# Design review: a nanobody against a Thermaerobacter monooxygenase

The target is the antibiotic biosynthesis monooxygenase from Thermaerobacter.

Target sequence: MLVVINRIWPEPGSERRLEEAFARAPAMKDVPGCLGFEFWRRQPAAPAGHPRQADPTAAAPDVGPTGEPRRAEYLVVTRWASREAFEAWRRSPHFQHAHRDPSASAGARSELVMYEVLRQA

Starting nanobody, numbered sequentially rather than by an antibody scheme: QGQLVESGGGLVQPGGSLRLSCADAGSFFSLSVMAWYRQAPGKERELVARITTDGKTYYADFVKGRFTISRDNAKSTLYLQMNSLKPEDTAMYYCARLNPLFGISLDYWGQGTRVTVSA

Modelled complex:
Amino acid sequence: MLVVINRIWPEPGSERRLEEAFARAPAMKDVPGCLGFEFWRRQPAAPAGHPRQADPTAAAPDVGPTGEPRRAEYLVVTRWASREAFEAWRRSPHFQHAHRDPSASAGARSELVMYEVLRQA
Amino acid sequence: QGQLVESGGGLVQPGGSLRLSCADAGSFFSLSVMAWYRQAPGKERELVARITTDGKTYYADFVKGRFTISRDNAKSTLYLQMNSLKPEDTAMYYCARLNPLFGISLDYWGQGTRVTVSA
């Protein structure tokens, strides 16, 4: 079983638009070899720091490694019976011809990563 | 994911030709729809050409047969052959890896290469 993950970082202020778009996305139940689709939003980490010195009522800012505000992060997680099934979907006319308007790009940065499932309990 | 690096831009006279290249380091190039976009100063970025994983091509109307997009999956490289160049083709040209997920474009962009067409 193959798991394919799109990691997505939308432009600041575009998060609601991204979430609404995926809420309206068609189901993948008719895609051959697709076993599942999930859309995840990253949860903030718990506040860093020692509890005895922190104000427990203050919300900690969600920041990246250099102290900058962390961009929102989403995952599109898809599960496939095989790598061949995933590759066939990427080559399908539906996938290949989905873009007609480059201005419809939200400016979101993304990364695609593949994983083999070694254990499922 | 990997970086997209464009090259081959420069200064050329009207009627001249240029070949742009885009090297895709460490990505799924052979599984990606690839495109060239351009942006002139003060204008919005616009599609020039798009190529599917199996080599089917699509061109903006303004291209009118002057440009040819191609790909070499073995070298993970995208090309744009530009012929009969006009002053209005002057722009920053960008390589893009398109990821059209459920009608949402999750595109990755190169840093661009400048093309200047002047008399």

All structures and outcomes here come from computational predictions assessed at the interface, not from measurements.

## Trial 1: Ser30Ala/Ser32Gly

Two binder serines in CDR1 lose their hydroxyls: Ser30, which grazes target Arg91, and Ser32, which grazes target Arg90. The variant ranks far lower, and the starting design remains the parent sequence. No reliable pose emerges. Such faint contacts do not explain the loss, though glycine may loosen the loop.

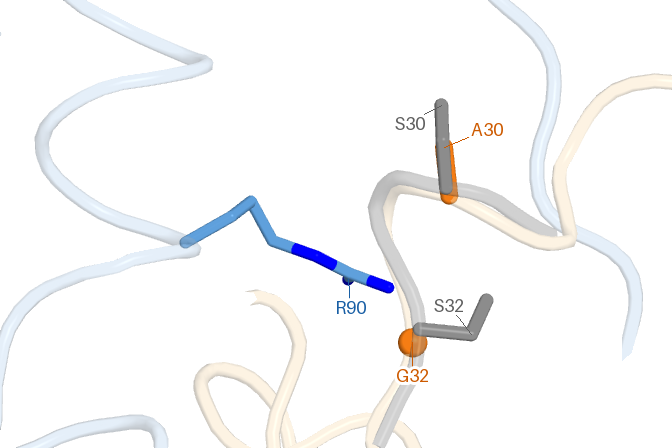
Ser30Ala/Ser32Gly overlaid on the parent pose near target Arg90, with old side chains gray, new ones orange and target residues blue. Dashes in these pictures mark polar contacts in a single prediction; only those that persist from model to model count as bonds in the text.

## Trial 2: Leu31Asn/Phe102Val

Binder Leu31 in CDR1 rests against target Glu87, and its backbone hydrogen-bonds to Arg90. In CDR3, binder Phe102 sits among target Phe22, Ala25, Met28 and Phe37. Predicted affinity decreases sharply, and the complex cannot be modelled with confidence. Both changes remove nonpolar surface, so either could be responsible.

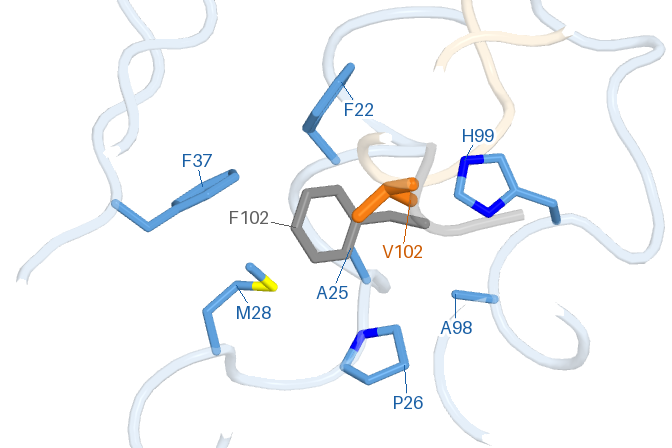
Phe102Val among target Phe22, Ala25, Met28 and Phe37.

## Trial 3: Asn99Trp/Pro100Asp/Phe102Tyr

In the binder's CDR3, Asn99 hydrogen-bonds to target Asn6 and Arg90, Pro100 meets target Phe95, Ala98 and His99, and Phe102 occupies the hydrophobic pocket around target Phe37. The variant underperforms in silico, with no dependable pose. Extra bulk, a charge and a hydroxyl may together be too much for this largely nonpolar site.

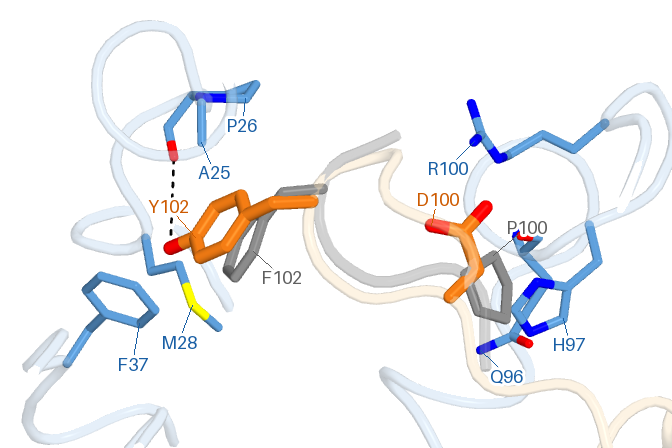
Phe102Tyr and Pro100Asp with target Met28, Phe37, His97 and Arg100.

## Trial 4: Ile104Val/Ser105Asn/Asp107Ser

Binder Ile104 contacts target Leu18, Ala21 and Phe22. Binder Ser105 hydrogen-bonds to target His99 and touches target Ser105, while binder Asp107 only skims the surface. Computed binding goes up, and all three changes enter the parent sequence.

Val104 keeps target Leu18 and Phe22. Asn105 pairs backbone to backbone with target Ala108, and Ser107 does so with target Ala108 and Ser110; both also bond to nearby target backbone through their side chains. Binder Tyr108 gains target Glu111, while binder Leu106 loses its bond to target Ser110. Strand-like pairing probably underlies the gain, though no single change can be credited.

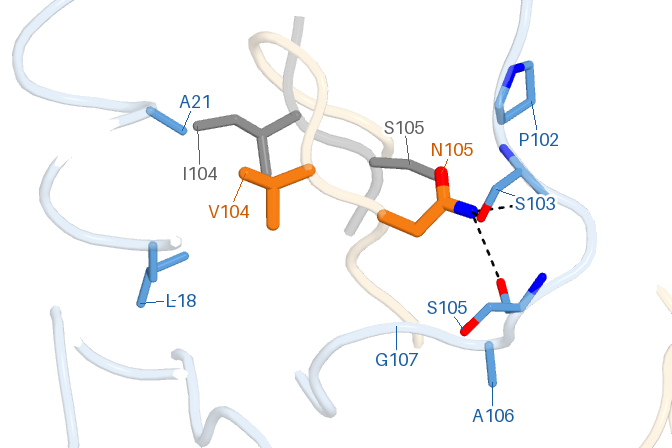
Ser105Asn and Ile104Val with target Leu18, Ala21, Pro102 and Ser105.

## Trial 5: Phe28Gly/Leu101Tyr

Binder Phe28 in CDR1 covers target Leu112, Val113 and Met114, and binder Leu101 in CDR3 lies against target Phe22 and Trp89. The predicted loss is large, and no convincing pose remains. Glycine likely leaves the first patch uncovered, while tyrosine may crowd the second.

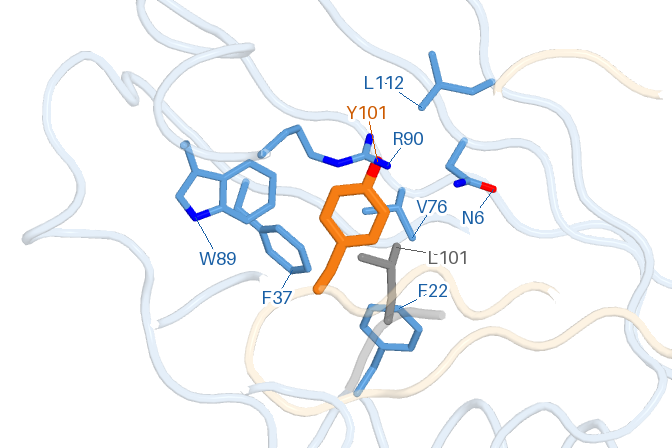
Leu101Tyr among target Asn6, Phe22, Val76 and Trp89.

## Trial 6: Asn105Pro/Ser107Asp

Binder Asn105 and Ser107 both hydrogen-bond along the target backbone around Ala108. With the pair replaced, computed binding goes down steeply and the binder's placement is uncertain. Proline lacks a backbone NH and may distort the paired segment, while aspartate may be repelled by backbone carbonyls.

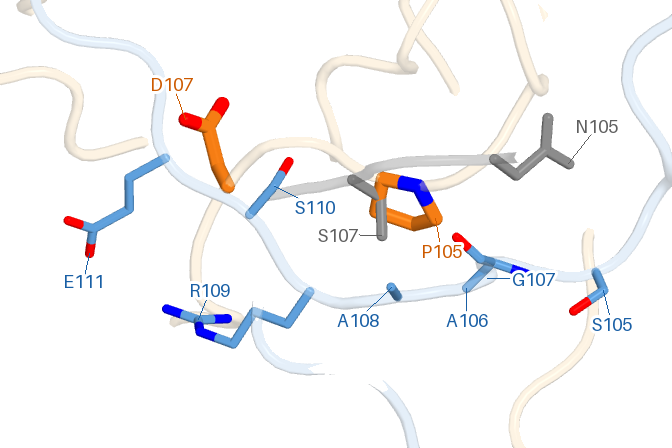
Asn105Pro/Ser107Asp overlaid on the parent pose beside target Ser105 through Glu111.

## Trial 7: Leu31Ile/Asn99Arg/Phe102Trp

Binder Leu31 touches target Phe86 and Glu87 and, like binder Asn99, bonds to target Arg90. Binder Phe102 contacts target Phe22, Ala25, Pro26 and Phe37. This combination ranks far lower and yields no trustworthy pose. The new arginine could repel target Arg90, or tryptophan could fit the pocket poorly.

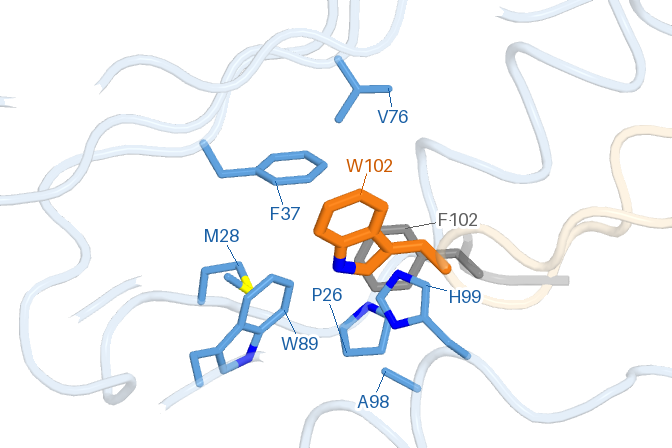
Phe102Trp with target Pro26, Met28, Phe37 and Trp89.

## Trial 8: Asn99Ser/Asn105Phe

Binder Asn99 bonds to target Arg90, while binder Asn105 touches target Pro102 and bonds to the backbone of target Ser105 and Ala108. Predicted affinity decreases greatly, leaving the new contacts unresolved. Serine may be too short to reach its partner, and a phenylalanine side chain cannot replace an amide's hydrogen bonds.

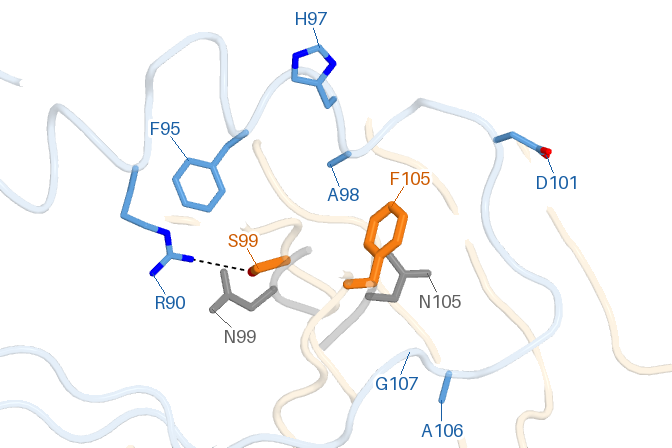
Asn99Ser/Asn105Phe near target Arg90, Phe95, Asp101 and Ala106.

## Trial 9: Leu31Val/Gly103Asp/Asn105Arg

Binder Leu31 lies against target Phe86 and Glu87, binder Gly103 in CDR3 has no consistent partner, and binder Asn105 pairs with target Ala108. The variant underperforms by a wide margin in silico, without a settled pose. The CDR3 turn may need glycine's flexibility, although the two new charges or the shorter valine could also matter.

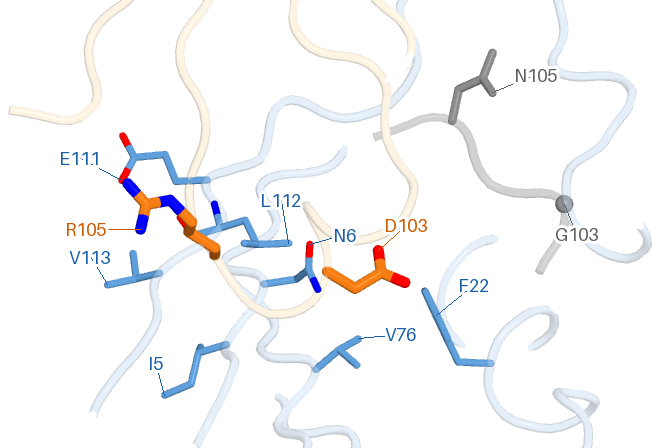
Gly103Asp and Asn105Arg overlaid on the parent pose, with target Asn6, Phe22, Val76 and Glu111.

## Trial 10: Ser27Asp/Asn105Gln

Binder Ser27 in CDR1 brushes target Arg83, and binder Asn105 bonds to target Ser105 and Ala108. Computed binding is essentially unchanged, so neither change is kept. Asp27 still only brushes that arginine. Gln105 touches target Ser105 without the former hydrogen bonds, while binder Thr53 gains one to target Gln96. Either these effects offset each other or the lost bonds contribute little.

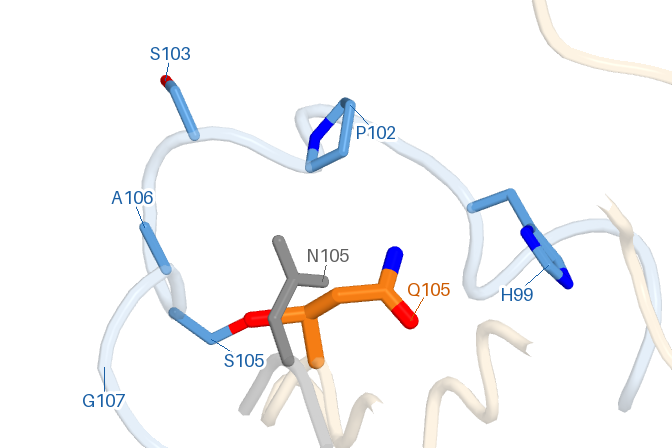
Asn105Gln beside target His99, Pro102 and Ser105.

## Trial 11: Phe28Ile/Leu31Phe

Binder Phe28 covers target Leu112 through Met114, and binder Leu31 touches target Phe86 and Glu87, with a backbone bond to Arg90. The result is a predicted gain, and both changes join the parent sequence.

Ile28 retains target Leu112 and Met114. Phe31 keeps leucine's contacts and now also presses against target Arg90, Arg91 and Met114. The broader ring plausibly spans more surface while isoleucine preserves enough hydrophobic cover, but their contributions are not separated.

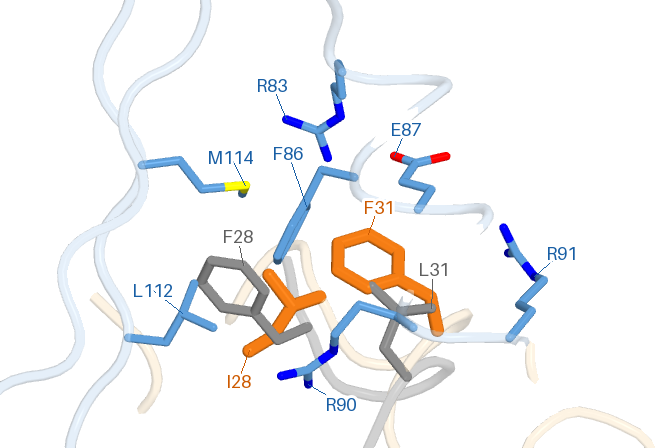
Phe28Ile/Leu31Phe against target Phe86, Arg90, Leu112 and Met114.

## Trial 12: Val104Ile/Asn105Pro/Ser107Asp

In the binder, Val104 touches target Phe22, Asn105 meets target His99 and Ala108, and Ser107 pairs with target Ala108 and Ser110. The variant ranks far lower and cannot be placed reliably. Isoleucine was accommodated in the starting design, so suspicion falls on the two changes shared with trial 6.

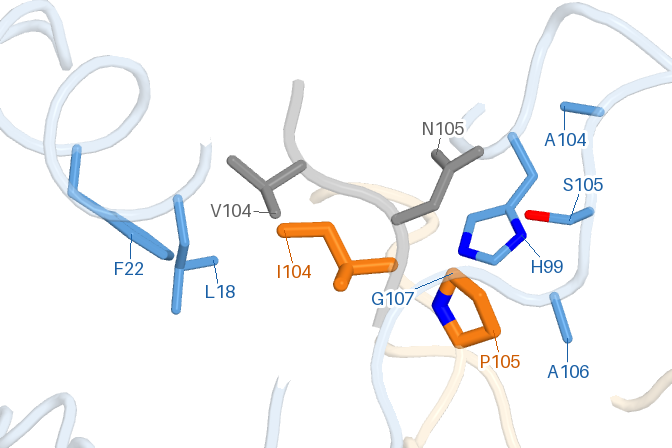
Val104Ile and Asn105Pro overlaid on the parent pose near target Leu18, Phe22 and His99.

## Trial 13: Val33Ser/Ser107Met

Binder Val33 in CDR1 contacts target Gln96, and binder Ser107 bonds to target Ala106, Ala108 and Ser110. A large predicted loss follows.

The pose shifts: Ser33 bonds to target His99, and Met107 pairs with the backbone of target Ala106 and Ala108, releasing Ser110. Binder Tyr37, Thr53 and Asn99 lose contacts with target Ala106, Gln96 and Asn6, respectively. Methionine may be too bulky for the original arrangement, though losing valine's packing could contribute.

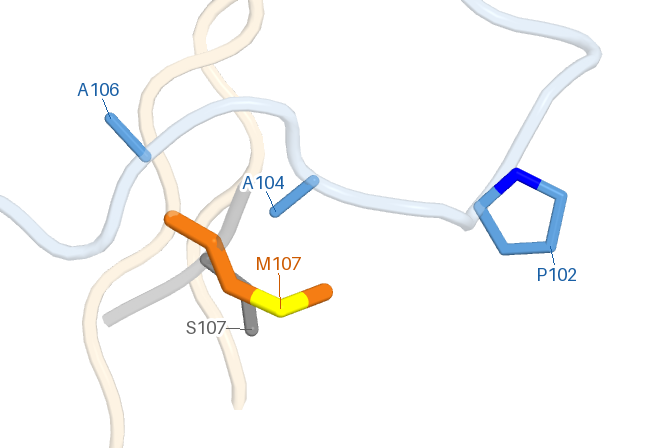
Ser107Met near target Pro102, Ala104 and Ala106, with the parent binder overlaid on the new pose.

## Trial 14: Asn105Pro/Ser107Asp

The changes from trial 6 now meet a parent sequence carrying Ile28 and Phe31, in which binder Asn105 and Ser107 still pair with target Ala108. Predicted affinity again decreases sharply, with no credible pose. The revised CDR1 apparently cannot compensate for disturbing this part of CDR3.

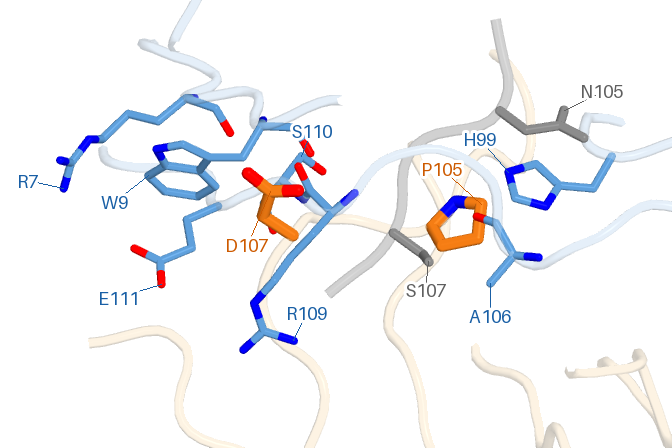
Asn105Pro/Ser107Asp overlaid on the parent pose near target His99, Ala106, Arg109 and Ser110.

## Trial 15: Leu98Phe/Asn99Tyr

Binder Leu98 in CDR3 touches target His99, and binder Asn99 hydrogen-bonds to target Asn6 and Arg90. The variant outperforms the parent sequence in silico and replaces it.

In a shifted pose, Phe98 meets target Pro102, while Tyr99 keeps the bond to target Asn6 and lies against both Asn6 and Ser110. Binder Gln3 gains target Arg109 and Ser110, and binder Ser27 bonds to the backbone of target Leu112. Binder Phe31, Val33 and Tyr37 give up target Glu87, Gln96 and Ala106, respectively. Tyrosine's combination of packing and hydrogen bonding may help, as may the overall repositioning.

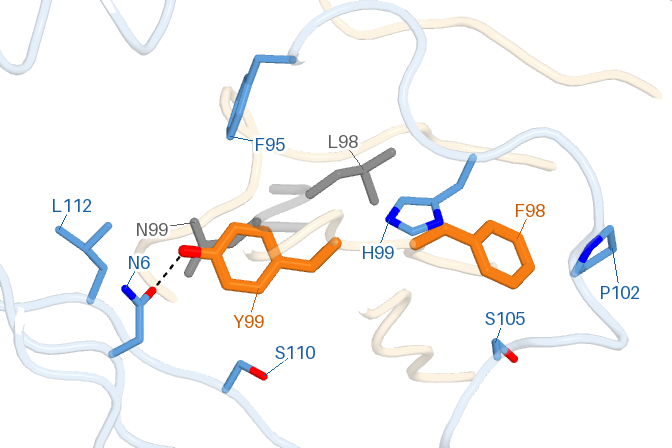
Leu98Phe/Asn99Tyr with target Asn6, His99, Pro102 and Ser110.

## Trial 16: Tyr99Asn/Phe102Ile

Binder Tyr99 engages target Asn6 and Ser110, and binder Phe102 now nestles among target Met28, Phe37, Val76, Thr78 and Trp89. Computed binding goes down heavily, and no clear pose emerges. Removing two rings probably leaves the core of the interface underfilled.

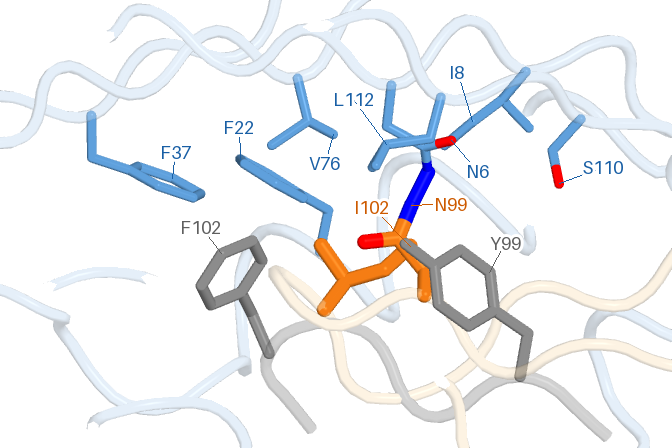
Tyr99Asn/Phe102Ile among target Asn6, Phe37, Val76 and Ser110.

## Trial 17: Thr53Ser/Tyr99Asn

Binder Thr53 in CDR2 touches and hydrogen-bonds to target Gln96, while binder Tyr99 lies against target Asn6 and Ser110. The pair ranks far lower, with its placement unresolved. Since serine keeps a hydroxyl and trial 16 also removes Tyr99, losing tyrosine is the likelier cause. Asparagine served earlier designs but may not suit one carrying Phe98.

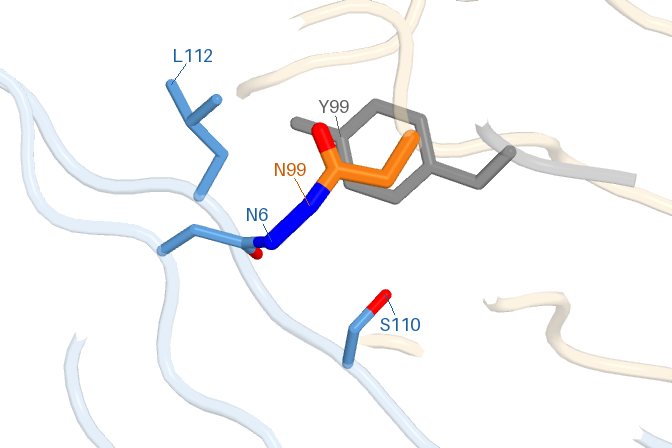
Tyr99Asn beside target Asn6, Ser110 and Leu112.

## Trial 18: Asn105Asp/Ser107Phe

Binder Asn105 touches target His99 and Ser105 and pairs with Ala106. Binder Ser107 bonds to target Ser105, Ala106 and Ala108. Predicted affinity decreases greatly.

Asp105 forms a salt bridge with target Arg100, and Phe107 rests on target Ser105 while still pairing with Ala108. Both backbone bonds to target Ala106 disappear, as does the serine hydroxyl's bond, suggesting that the salt bridge cannot replace this network.

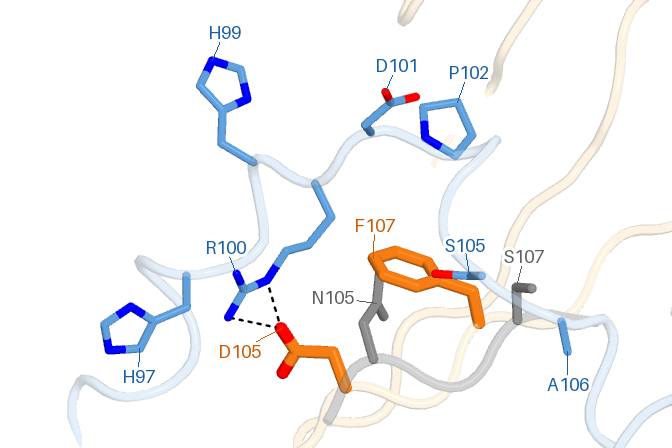
Asn105Asp/Ser107Phe with target His99, Arg100, Ser105 and Ala106.

## Trial 19: Arg97Gln/Phe98Val

Binder Arg97 in CDR3 lightly touches target Ala108 and Ser110, and binder Phe98 rests on target Pro102. The predicted loss is large, and the parent sequence stands.

Val98 still meets target Pro102, joined by binder Ala96, Ser107 and, faintly, Gln97, while binder Phe102 gains target Trp80. However, binder Ile28, Tyr99 and Asn105 lose packing against target Leu112, Ser110 and Ser105, respectively. The base of CDR3 may therefore help position contacts elsewhere.

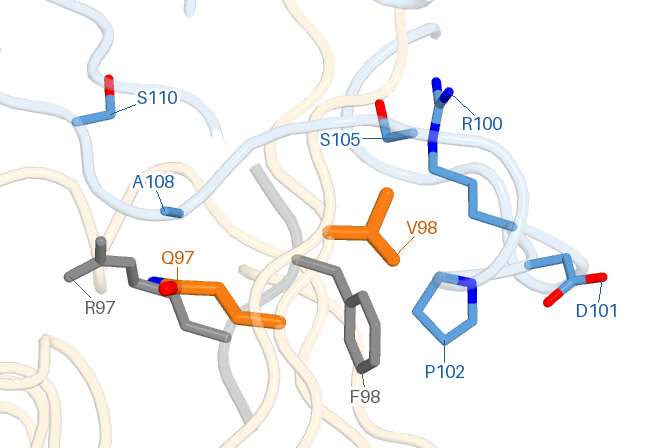
Arg97Gln/Phe98Val near target Pro102, Ser105, Ala108 and Ser110.

## The resulting design and what the target favors

The best design comes from trial 15 and carries Phe28Ile/Leu31Phe/Leu98Phe/Asn99Tyr/Ile104Val/Ser105Asn/Asp107Ser. It ranks far higher than the start, with moderate confidence in its predicted interface.

Its sequence: QGQLVESGGGLVQPGGSLRLSCADAGSIFSFSVMAWYRQAPGKERELVARITTDGKTYYADFVKGRFTISRDNAKSTLYLQMNSLKPEDTAMYYCARFYPLFGVNLSYWGQGTRVTVSA

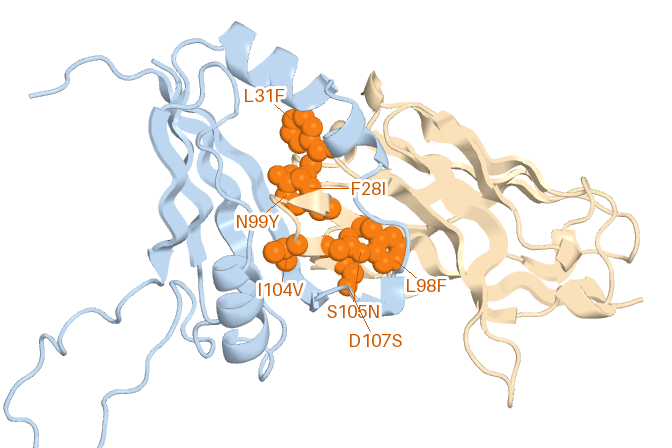
The whole complex, with the target pale blue, the binder pale orange and side chains that differ from the start as orange spheres.

The predictions favor a hydrophobic CDR3 tip. Binder Leu101, Phe102 and Val104 fill a site lined by target Phe22, Met28, Phe37, Val76 and Trp89, with binder Pro100 against target Ala98 and His99. Just before the tip, they favor an aromatic pair: Phe98 on target Pro102 and Tyr99 bonded to target Asn6.

After the tip, they favor neutral polar residues along a segment that pairs with the backbone of target Ala106 and Ala108: asparagine or glutamine at binder position 105, and serine at 107. In CDR1, nonpolar Ile28 and aromatic Phe31 cover target Leu112 and Arg90, while the hydroxyl-bearing Thr53 of CDR2 holds target Gln96.

The predictions disfavor variants that replace binder Phe102, add charge to the tip, strip side-chain bulk down to glycine at 28, or undo the aromatic pair. The same holds for proline, phenylalanine or a charge at 105, and for bulk or aspartate at 107. Every trial combines changes, so these preferences for individual positions remain inferences.